Shaping a nanobody against a hydrogenase maturation factor

A glutamate sits among hydrophobic side chains on a helix of the target, a hydrogenase maturation factor from Burkholderiaceae. That helix, a neighboring strand and a loop form the site for our nanobody. All structures and outcomes here are computational predictions, not measured results.

Target sequence: MRTYEHHGFTLEVSVESDFTFRPVDRTAMHAGYVAVVRVLQAGHVVATFSPLRYGDVAGRPFNTEVDALTGGHDAASKIVDELFSQS

Starting nanobody: DVQLQASGGGSVQAGGSLRLSCVASQNIFSKYLAGWYRQVPGSQRERVALIFQDIIRYAGSVEGRFTISRDNAKNSIYLQMNNLKPEDSAVYYCRALGLDDYWGQGTQVTVSS

This is the structural model for those sequences.
């Protein structure tokens, strides 16, 4: 897990391994990595978002842990800016 | 690739109501910031209403008249517009913002005095 500060918010980004279930032989296969993101407002006002799981839009996981971390951080930053920025 | 389809625009007299719909081709509104924006020719798009999880924000000019909602089972967001004014006339766009940035094609709203 990495923690970032962004415009008075705390962005907690962790990476989880993702697995695909194979119905034919009922095994789980490692499919890549997903970002799990929490957004918290530091200080006296708490805006806590439910944890979000990010693969791509089609549900495909990222190939590397670094890509998942970067993707989760980028998505959380953009959302916070759009919701709370006046520009 | 995700596609957003906006609909529900039309012409209405001042004081009237309209309901806009935006349908996504995939389940995106549960994870992405979703919203409605509007644009008058010659101006920049402006934020109208945003929804992310349980947070909802409105532009001051529409607060109390417009209501955004989301139905994740239908991959849809909506904008209920009441007490419409000529100043609300614009092309309305839906958006989904997250890892990527998706826009709908827009739907025209025309409010006549």
């Amino acid at each position: 897990m990495r923690t970032y500060e962004h415009h008075g918010f705390t962005l907690e980004v962790s990476v989880e391994s993702d697995f695909t279930f194979r119905p034919v032989d009922r095994t789980a296969m490692h499919a890549g990595y997903v970002a799990v993101v929490r957004v918290l407002q530091a200080g006296h006002v708490v805006a806590t978002f439910s944890p979000l799981r990010y693969g791509d839009v089609a549900g495909r996981p990222f190939n590397t842990e670094v890509d998942a971390l970067t993707g989760g951080h980028d998505a959380a930053s953009k959302i916070v800016d759009e919701l709370f920025s006046q520009s | 690739d995700v596609q957003l389809q906006a609909s529900g625009g039309g012409s209405v007299q001042a004081g009237g109501s309209l309901r806009l719909s935006c349908v996504a081709s995939q389940n995106i509104f549960s994870k992405y910031l979703a919203g409605w924006y509007r644009q008058v020719p010659g101006s920049q798009r402006e934020r109208v209403a945003l929804i992310f999880q349980d947070i909802i924000r409105y532009a001051g000019s529409v607060e109390g008249r417009f209501t955004i909602s989301r139905d994740n089972a239908k991959n849809s967001i909506y904008l209920q517009m009441n007490n419409l004014k000529p100043e609300d006339s614009a092309v309305y766009y839906c958006r989904a913002l997250g890892l990527d940035d998706y826009w709908g094609q827009g739907t025209q709203v025309t409010v006549s005095s």

Numbering runs sequentially along each chain, not by an antibody scheme. At the start, the binder's framework and its three binding loops, CDR1, CDR2 and CDR3, gather around that glutamate, target Glu82. Each new design is made from, and compared with, the best so far, called the working design.

What does S30D/L33P/L99K do? Binder Ser30 grazes target Leu52, and binder Leu33 rests on target Ile79, Glu82 and Leu83. Binder Leu99 lies against target Tyr54, Phe62, Gly71 and Ala75.

Result: The calculation strongly disfavors it. No reliable binding pose emerges, so there are no contacts to tell us which mutation is responsible.

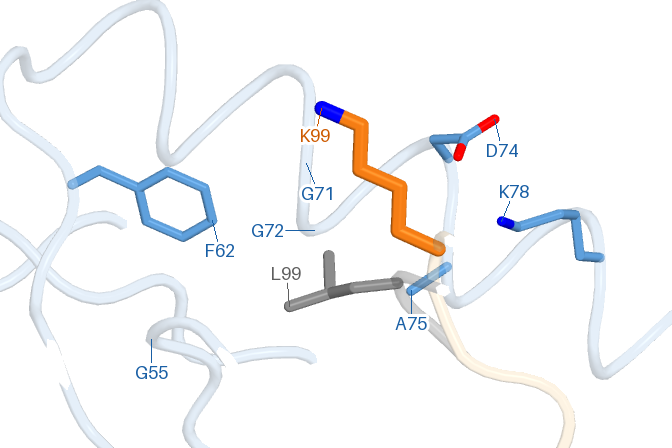
L99K, laid onto the earlier pose near target Phe62, Gly71 and Ala75, with the old side chain gray, the new one orange and target residues blue. The close-ups each come from a single predicted structure, whose polar contacts are dashed; the discussion ignores those that don't recur across predictions.

How does L97K fare? Binder Leu97, in CDR3, leans on target Lys78 and Glu82.

Result: Predicted affinity is much lower. The new lysine finds no stable partner, and binder Gly98 loses its backbone hydrogen bond to target Lys78. A positive charge may be unwelcome beside that lysine, even with a glutamate nearby.

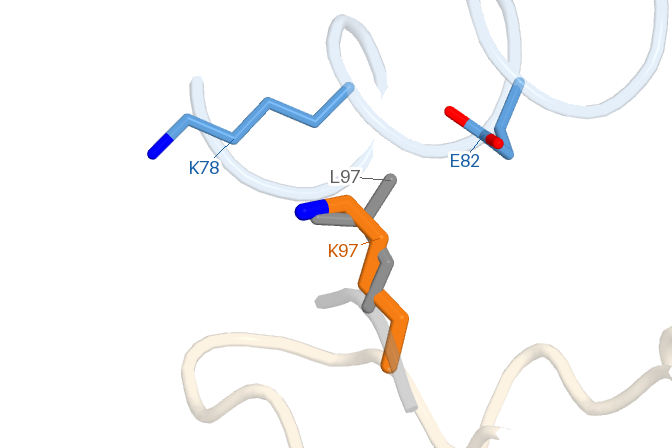
L97K beside target Lys78 and Glu82.

What about G98N/L99P? Both binder residues hydrogen-bond through their backbones to target Lys78, and the leucine occupies the patch around target Phe62.

Result: The pair is expected to reduce affinity. Binder Asn98 only brushes the target, while Pro99 keeps target Tyr54 and Ala75 but misses Phe62 and Gly71. The bonds to target Lys78 vanish, perhaps because the loop changes shape.

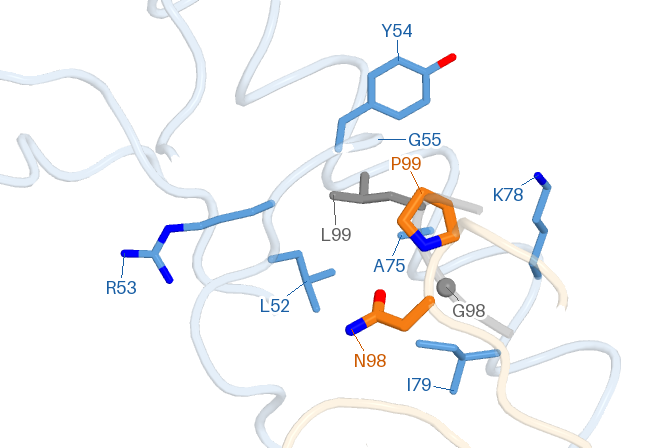
G98N/L99P near target Tyr54, Ala75 and Lys78.

What follows from L33T/L50I/I55T? Binder Leu33 and Leu50 both cover target Glu82 and Leu83, and binder Ile55 meets target Phe49.

Result: Predicted affinity falls sharply. Binder Thr33 hardly reaches target Ile79, binder Ile50 retains only target Leu83, and binder Thr55 has no lasting contact. Lost hydrophobic coverage is a plausible cause.

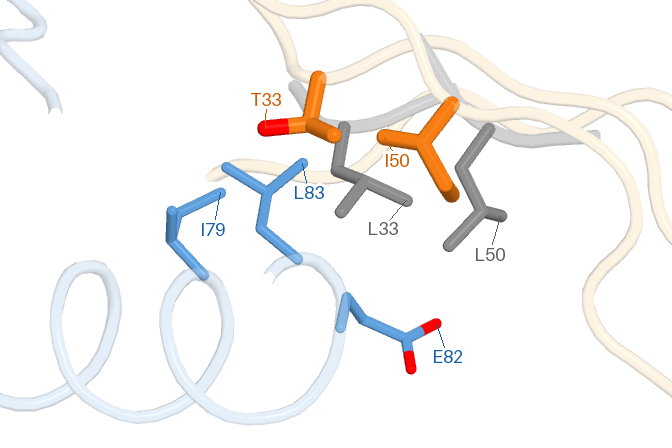
L33T and L50I facing target Ile79, Glu82 and Leu83.

And L33P alone? It replaces the CDR1 leucine that spans target Ile79, Glu82 and Leu83.

Result: This design is heavily disfavored by the calculation. The proline reaches only target Ile79, and the pose shifts. Together with the threonine design, this suggests that position 33 needs leucine's reach, though proline may also distort the backbone.

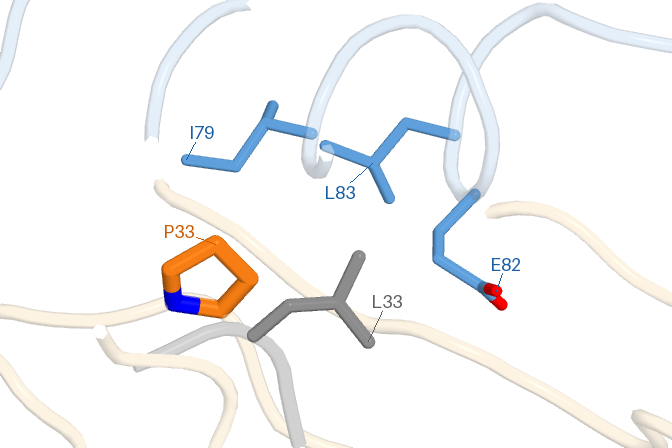
L33P against target Ile79, Glu82 and Leu83.

What happens with K31N? Binder Lys31, in CDR1, hydrogen-bonds to target Tyr54 through its backbone.

Result: Predicted affinity is higher, and K31N enters the working design. Binder Asn31 hydrogen-bonds to the backbone of target Ser50 and Leu52 and nestles against Pro51, Leu52 and Tyr54. Binder Val2 and Gln26 also gain contact with that tyrosine. A short amide seems well matched to the exposed backbone of this loop.

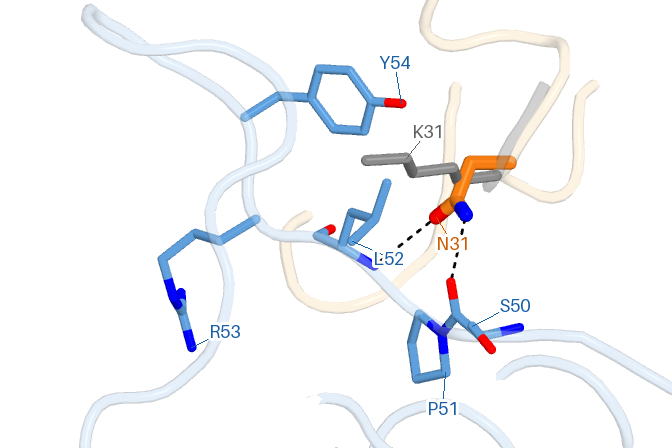
K31N along the target loop from Ser50 to Tyr54.

Does R57K matter? Binder Arg57, in CDR2, hydrogen-bonds to the backbone of target Leu83.

Result: Predicted affinity is about the same, and the working design keeps arginine. The lysine lies against target Phe84 instead, apparently an even trade.

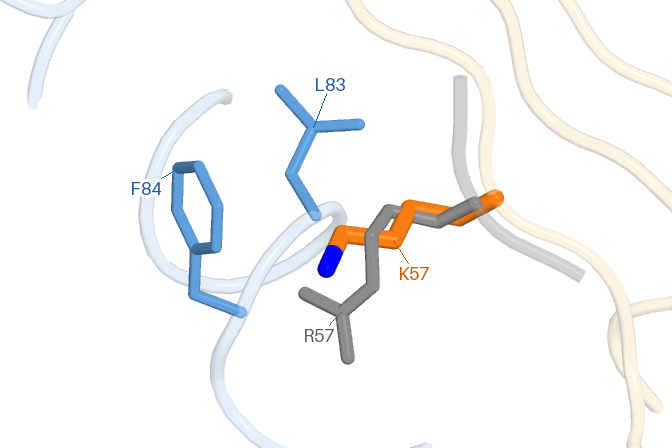
R57K near target Leu83 and Phe84.

What if the design is R57K/G98L? Binder Arg57 bonds to the backbone of target Leu83, while binder Gly98 offers only its backbone bond to target Lys78.

Result: The calculation favors it, and both mutations are carried forward. Binder Leu98 keeps the backbone bond and adds contact with target Phe49, Pro51, Ala75 and Ile79, while binder Lys57 touches target Leu83. Since R57K alone is neutral, the gain probably comes from leucine filling a hydrophobic hollow.

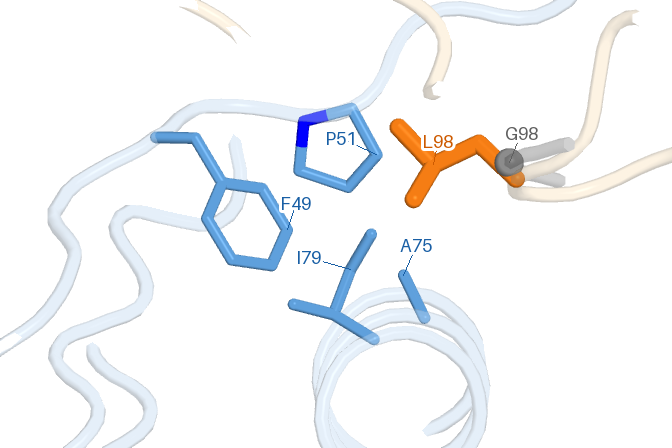
G98L among target Phe49, Pro51, Ala75 and Ile79.

How does L98E/L99Y compare? Binder Leu98 sits in that hollow, and binder Leu99 now meets target Pro51, Leu52, Arg53, Phe62 and Gly71.

Result: These mutations are expected to reduce affinity greatly. Binder Glu98 bonds to the backbone of target Leu52 but leaves Ala75 and Ile79, and binder Tyr99 loses target Pro51 and Leu52. Burying a charge is likely costly, although the tyrosine may share the blame.

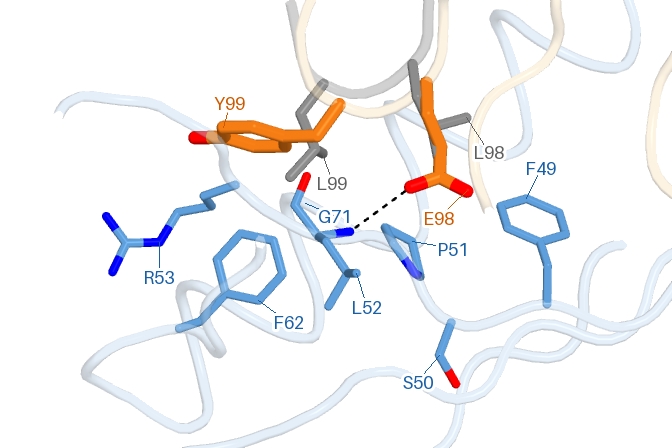
L98E/L99Y with target Phe49, Pro51, Arg53 and Phe62.

What does L98Y do? It puts an aromatic ring where binder Leu98 contacts target Phe49, Pro51, Ala75 and Ile79.

Result: Predicted affinity is far lower. The tyrosine bonds to the backbone of target Ser50, but binder Asn31 loses its own bond there. Position 98 also gives up target Ala75 and the bond to Lys78. The ring may be too large for the hollow.

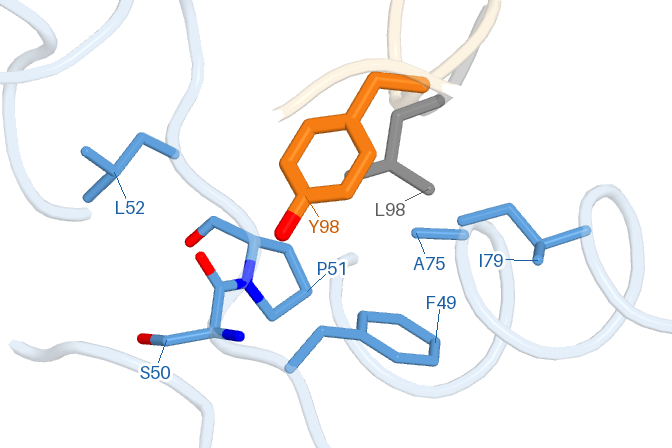
L98Y near target Phe49, Ser50, Pro51 and Ile79.

What is the effect of D100T? In the working design, binder Asp100 forms a salt bridge with target Arg53.

Result: The calculation strongly disfavors threonine, which merely skims target Gly55. The salt bridge goes, as do contacts from binder Gln26, Asn27 and Ile28 to target Tyr54 and Gly55. The charge pair may help hold the target loop against CDR1.

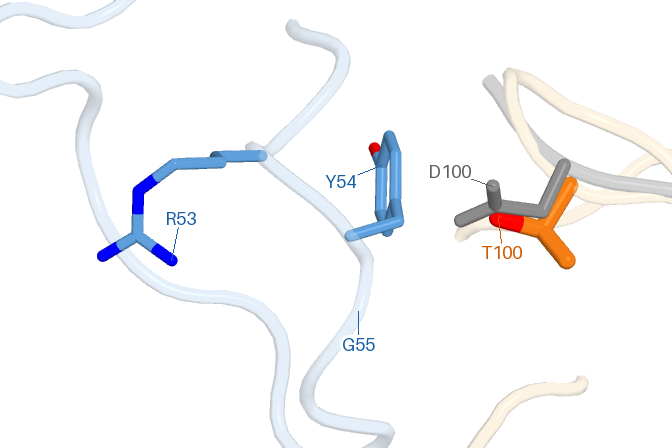
D100T beside target Arg53, Tyr54 and Gly55.

Where does Q26N/D100T/Y102D lead? Binder Gln26 touches target Tyr54 and bonds to the backbone of Gly55. Binder Asp100 pairs with target Arg53, and binder Tyr102 lightly meets target Tyr54.

Result: A large drop in affinity is predicted. None of the new side chains holds a steady contact. D100T alone already costs a great deal, so we learn little about the other two mutations.

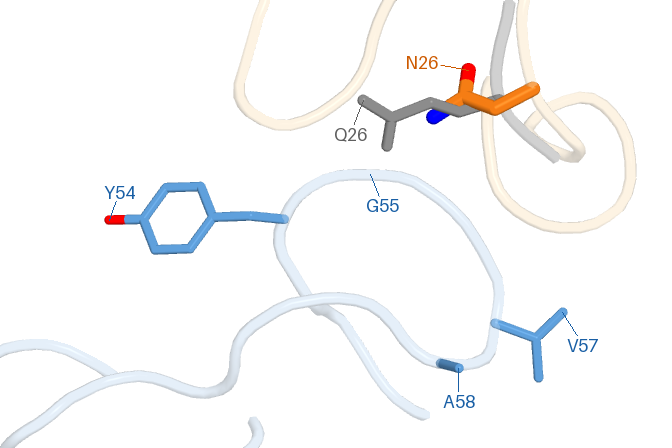
Q26N near target Tyr54, Gly55 and Ala58.

How about D100E? It keeps the charge that binder Asp100 presents to target Arg53 and lengthens the side chain by one carbon.

Result: Predicted affinity is much lower. The glutamate makes no salt bridge, only glancing off target Tyr54 and Gly55, and the pose moves. Geometry seems to matter here as well as charge.

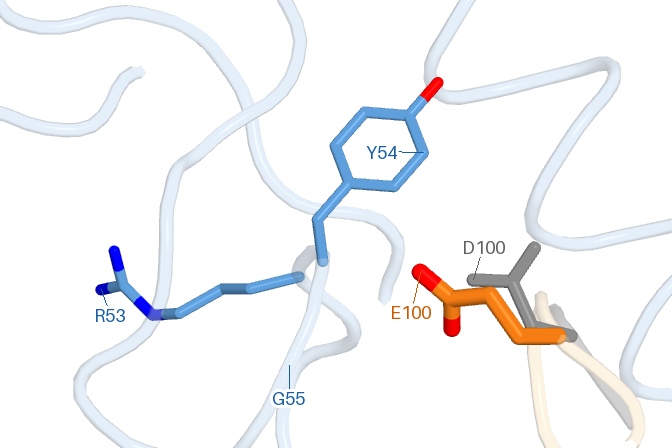
D100E beside target Arg53, Tyr54 and Gly55.

What comes of L97P? Binder Leu97 currently rests against target Glu82.

Result: The mutation is strongly disfavored by the calculation. Proline makes only faint contact with target Lys78, and CDR1 contacts rearrange, with binder Asn31 losing its bond to target Leu52. A constrained CDR3 backbone may disturb the neighboring loop.

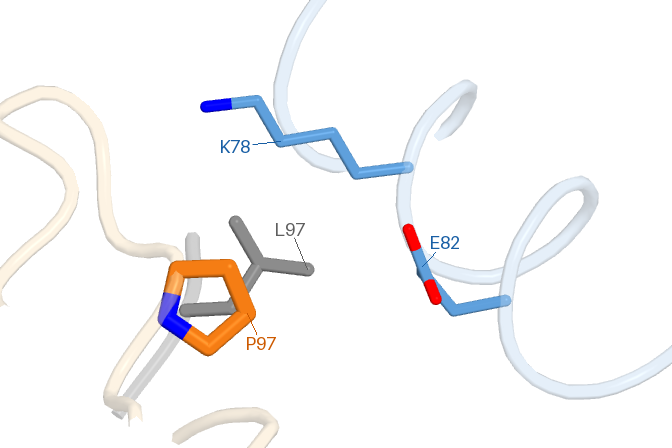
L97P next to target Lys78 and Glu82.

What does L50I/Q53L change? Binder Leu50 covers target Glu82 and Leu83, and binder Gln53 bonds to the backbone of target Thr48.

Result: The calculation finds little difference, so neither mutation is kept. Binder Ile50 holds target Leu83, and binder Leu53 swaps the hydrogen bond for contact with target Phe49. The tolerance of isoleucine here hints that the threonines cause the loss in L33T/L50I/I55T.

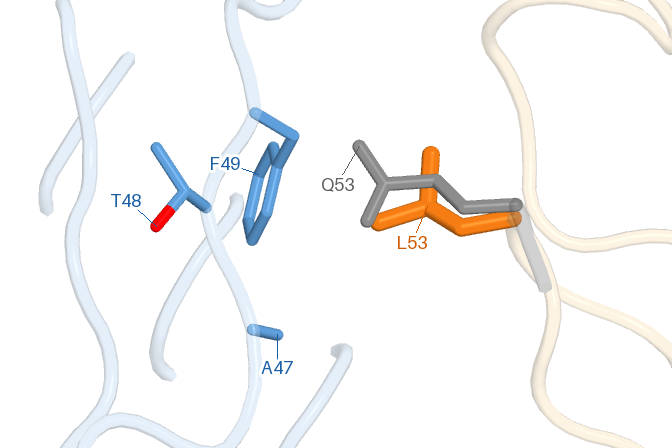
Q53L by target Ala47, Thr48 and Phe49.

How does F52L turn out? Binder Phe52 bridges target Phe49 on the strand and Ile79 and Leu83 on the helix.

Result: It is expected to reduce affinity substantially. The leucine keeps target Phe49 and Leu83 but falls short of Ile79, and binder Asn31 loses part of its hold on the loop. The full ring appears necessary to span this surface.

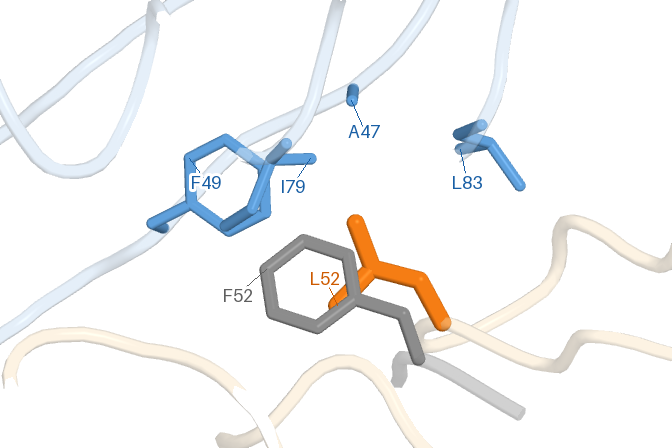
F52L among target Phe49, Ile79 and Leu83.

What happens with Y32W/A34G/L97V? Binder Tyr32 bonds to the backbone of target Leu52 and lies against Tyr54. Binder Ala34 has no stable target contact, and binder Leu97 touches target Glu82.

Result: The trio is expected to enhance affinity and joins the working design. Binder Trp32 keeps the tyrosine's contacts, Gly34 stays off the target, and Val97 leans on target Lys78. Yet binder Tyr37 and Arg47 lose hydrogen bonds to target Glu82, and binder Arg95 nears the like charge of target Lys78. The contacts do not explain the gain, and no single mutation can claim it.

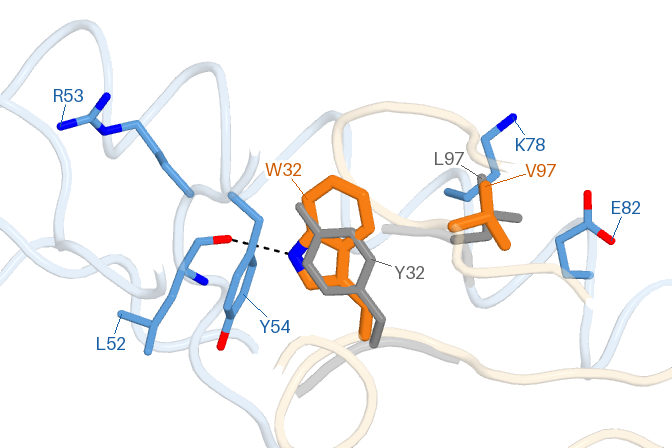
Y32W and L97V with target Leu52, Tyr54, Lys78 and Glu82.

What about W32Y/V97F? Binder Trp32 engages target Leu52 and Tyr54, and binder Val97 touches target Lys78.

Result: Predicted affinity is far lower. Binder Tyr32 makes the same contacts as the tryptophan, and Phe97 reaches target Lys78 and Glu82, but binder Val2 and Gln26 let go of target Tyr54. Since earlier working designs carry Tyr32, the bulky phenylalanine is the likelier cause, though it is not tested alone.

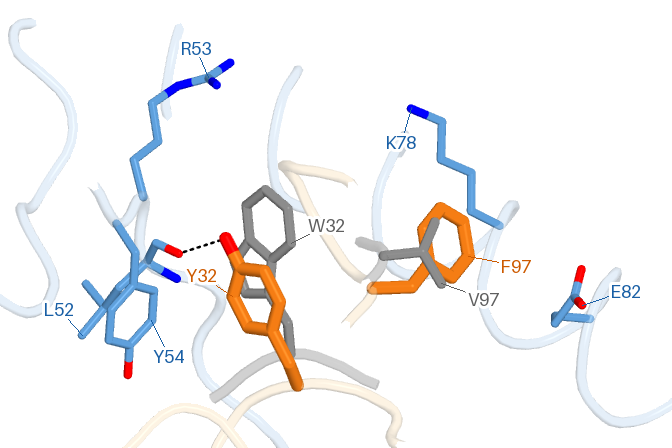
W32Y/V97F with target Leu52, Tyr54, Lys78 and Glu82.

The best design overall carries K31N/Y32W/A34G/R57K/L97V/G98L. Its interface is modelled with confidence, and its predicted affinity is far higher than that of the starting nanobody.

Final sequence: DVQLQASGGGSVQAGGSLRLSCVASQNIFSNWLGGWYRQVPGSQRERVALIFQDIIKYAGSVEGRFTISRDNAKNSIYLQMNNLKPEDSAVYYCRAVLLDDYWGQGTQVTVSS

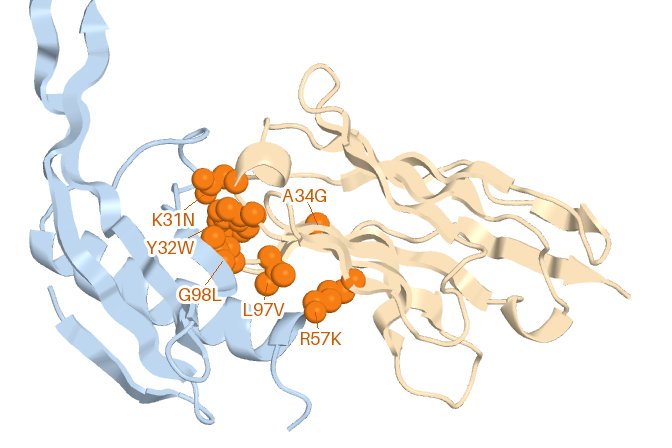
The final complex, with the target pale blue, the binder pale orange and the side chains that differ from the start as orange spheres.

What, then, does this target want? Across its helix and strand, the predictions favor hydrophobic side chains of well-matched size. Binder Leu33 and Phe52 cover target Ile79 and Leu83, binder Leu98 fills the hollow by target Pro51, Ala75 and Ile79, and binder Leu99 reaches target Phe62 and Gly71. Target Glu82 pairs with binder Arg47 and Arg95, although no design tests those arginines.

Along the target loop, the predictions favor a short amide at binder position 31 to bond with the backbone, and an aromatic ring at position 32 against target Tyr54. They also prefer aspartate to threonine or glutamate at binder position 100, even though its salt bridge is not among the final contacts. Position 97 suits a modest aliphatic residue such as valine or leucine, while positions 50, 53 and 57 allow some variation.

The calculations disfavor designs with proline at binder positions 33, 97 or 99, a charge or an aromatic ring at 97 through 99, or a smaller side chain at 33 or 52. Many disfavored designs also loosen CDR1 from the target loop, so check those contacts even when a mutation lies elsewhere.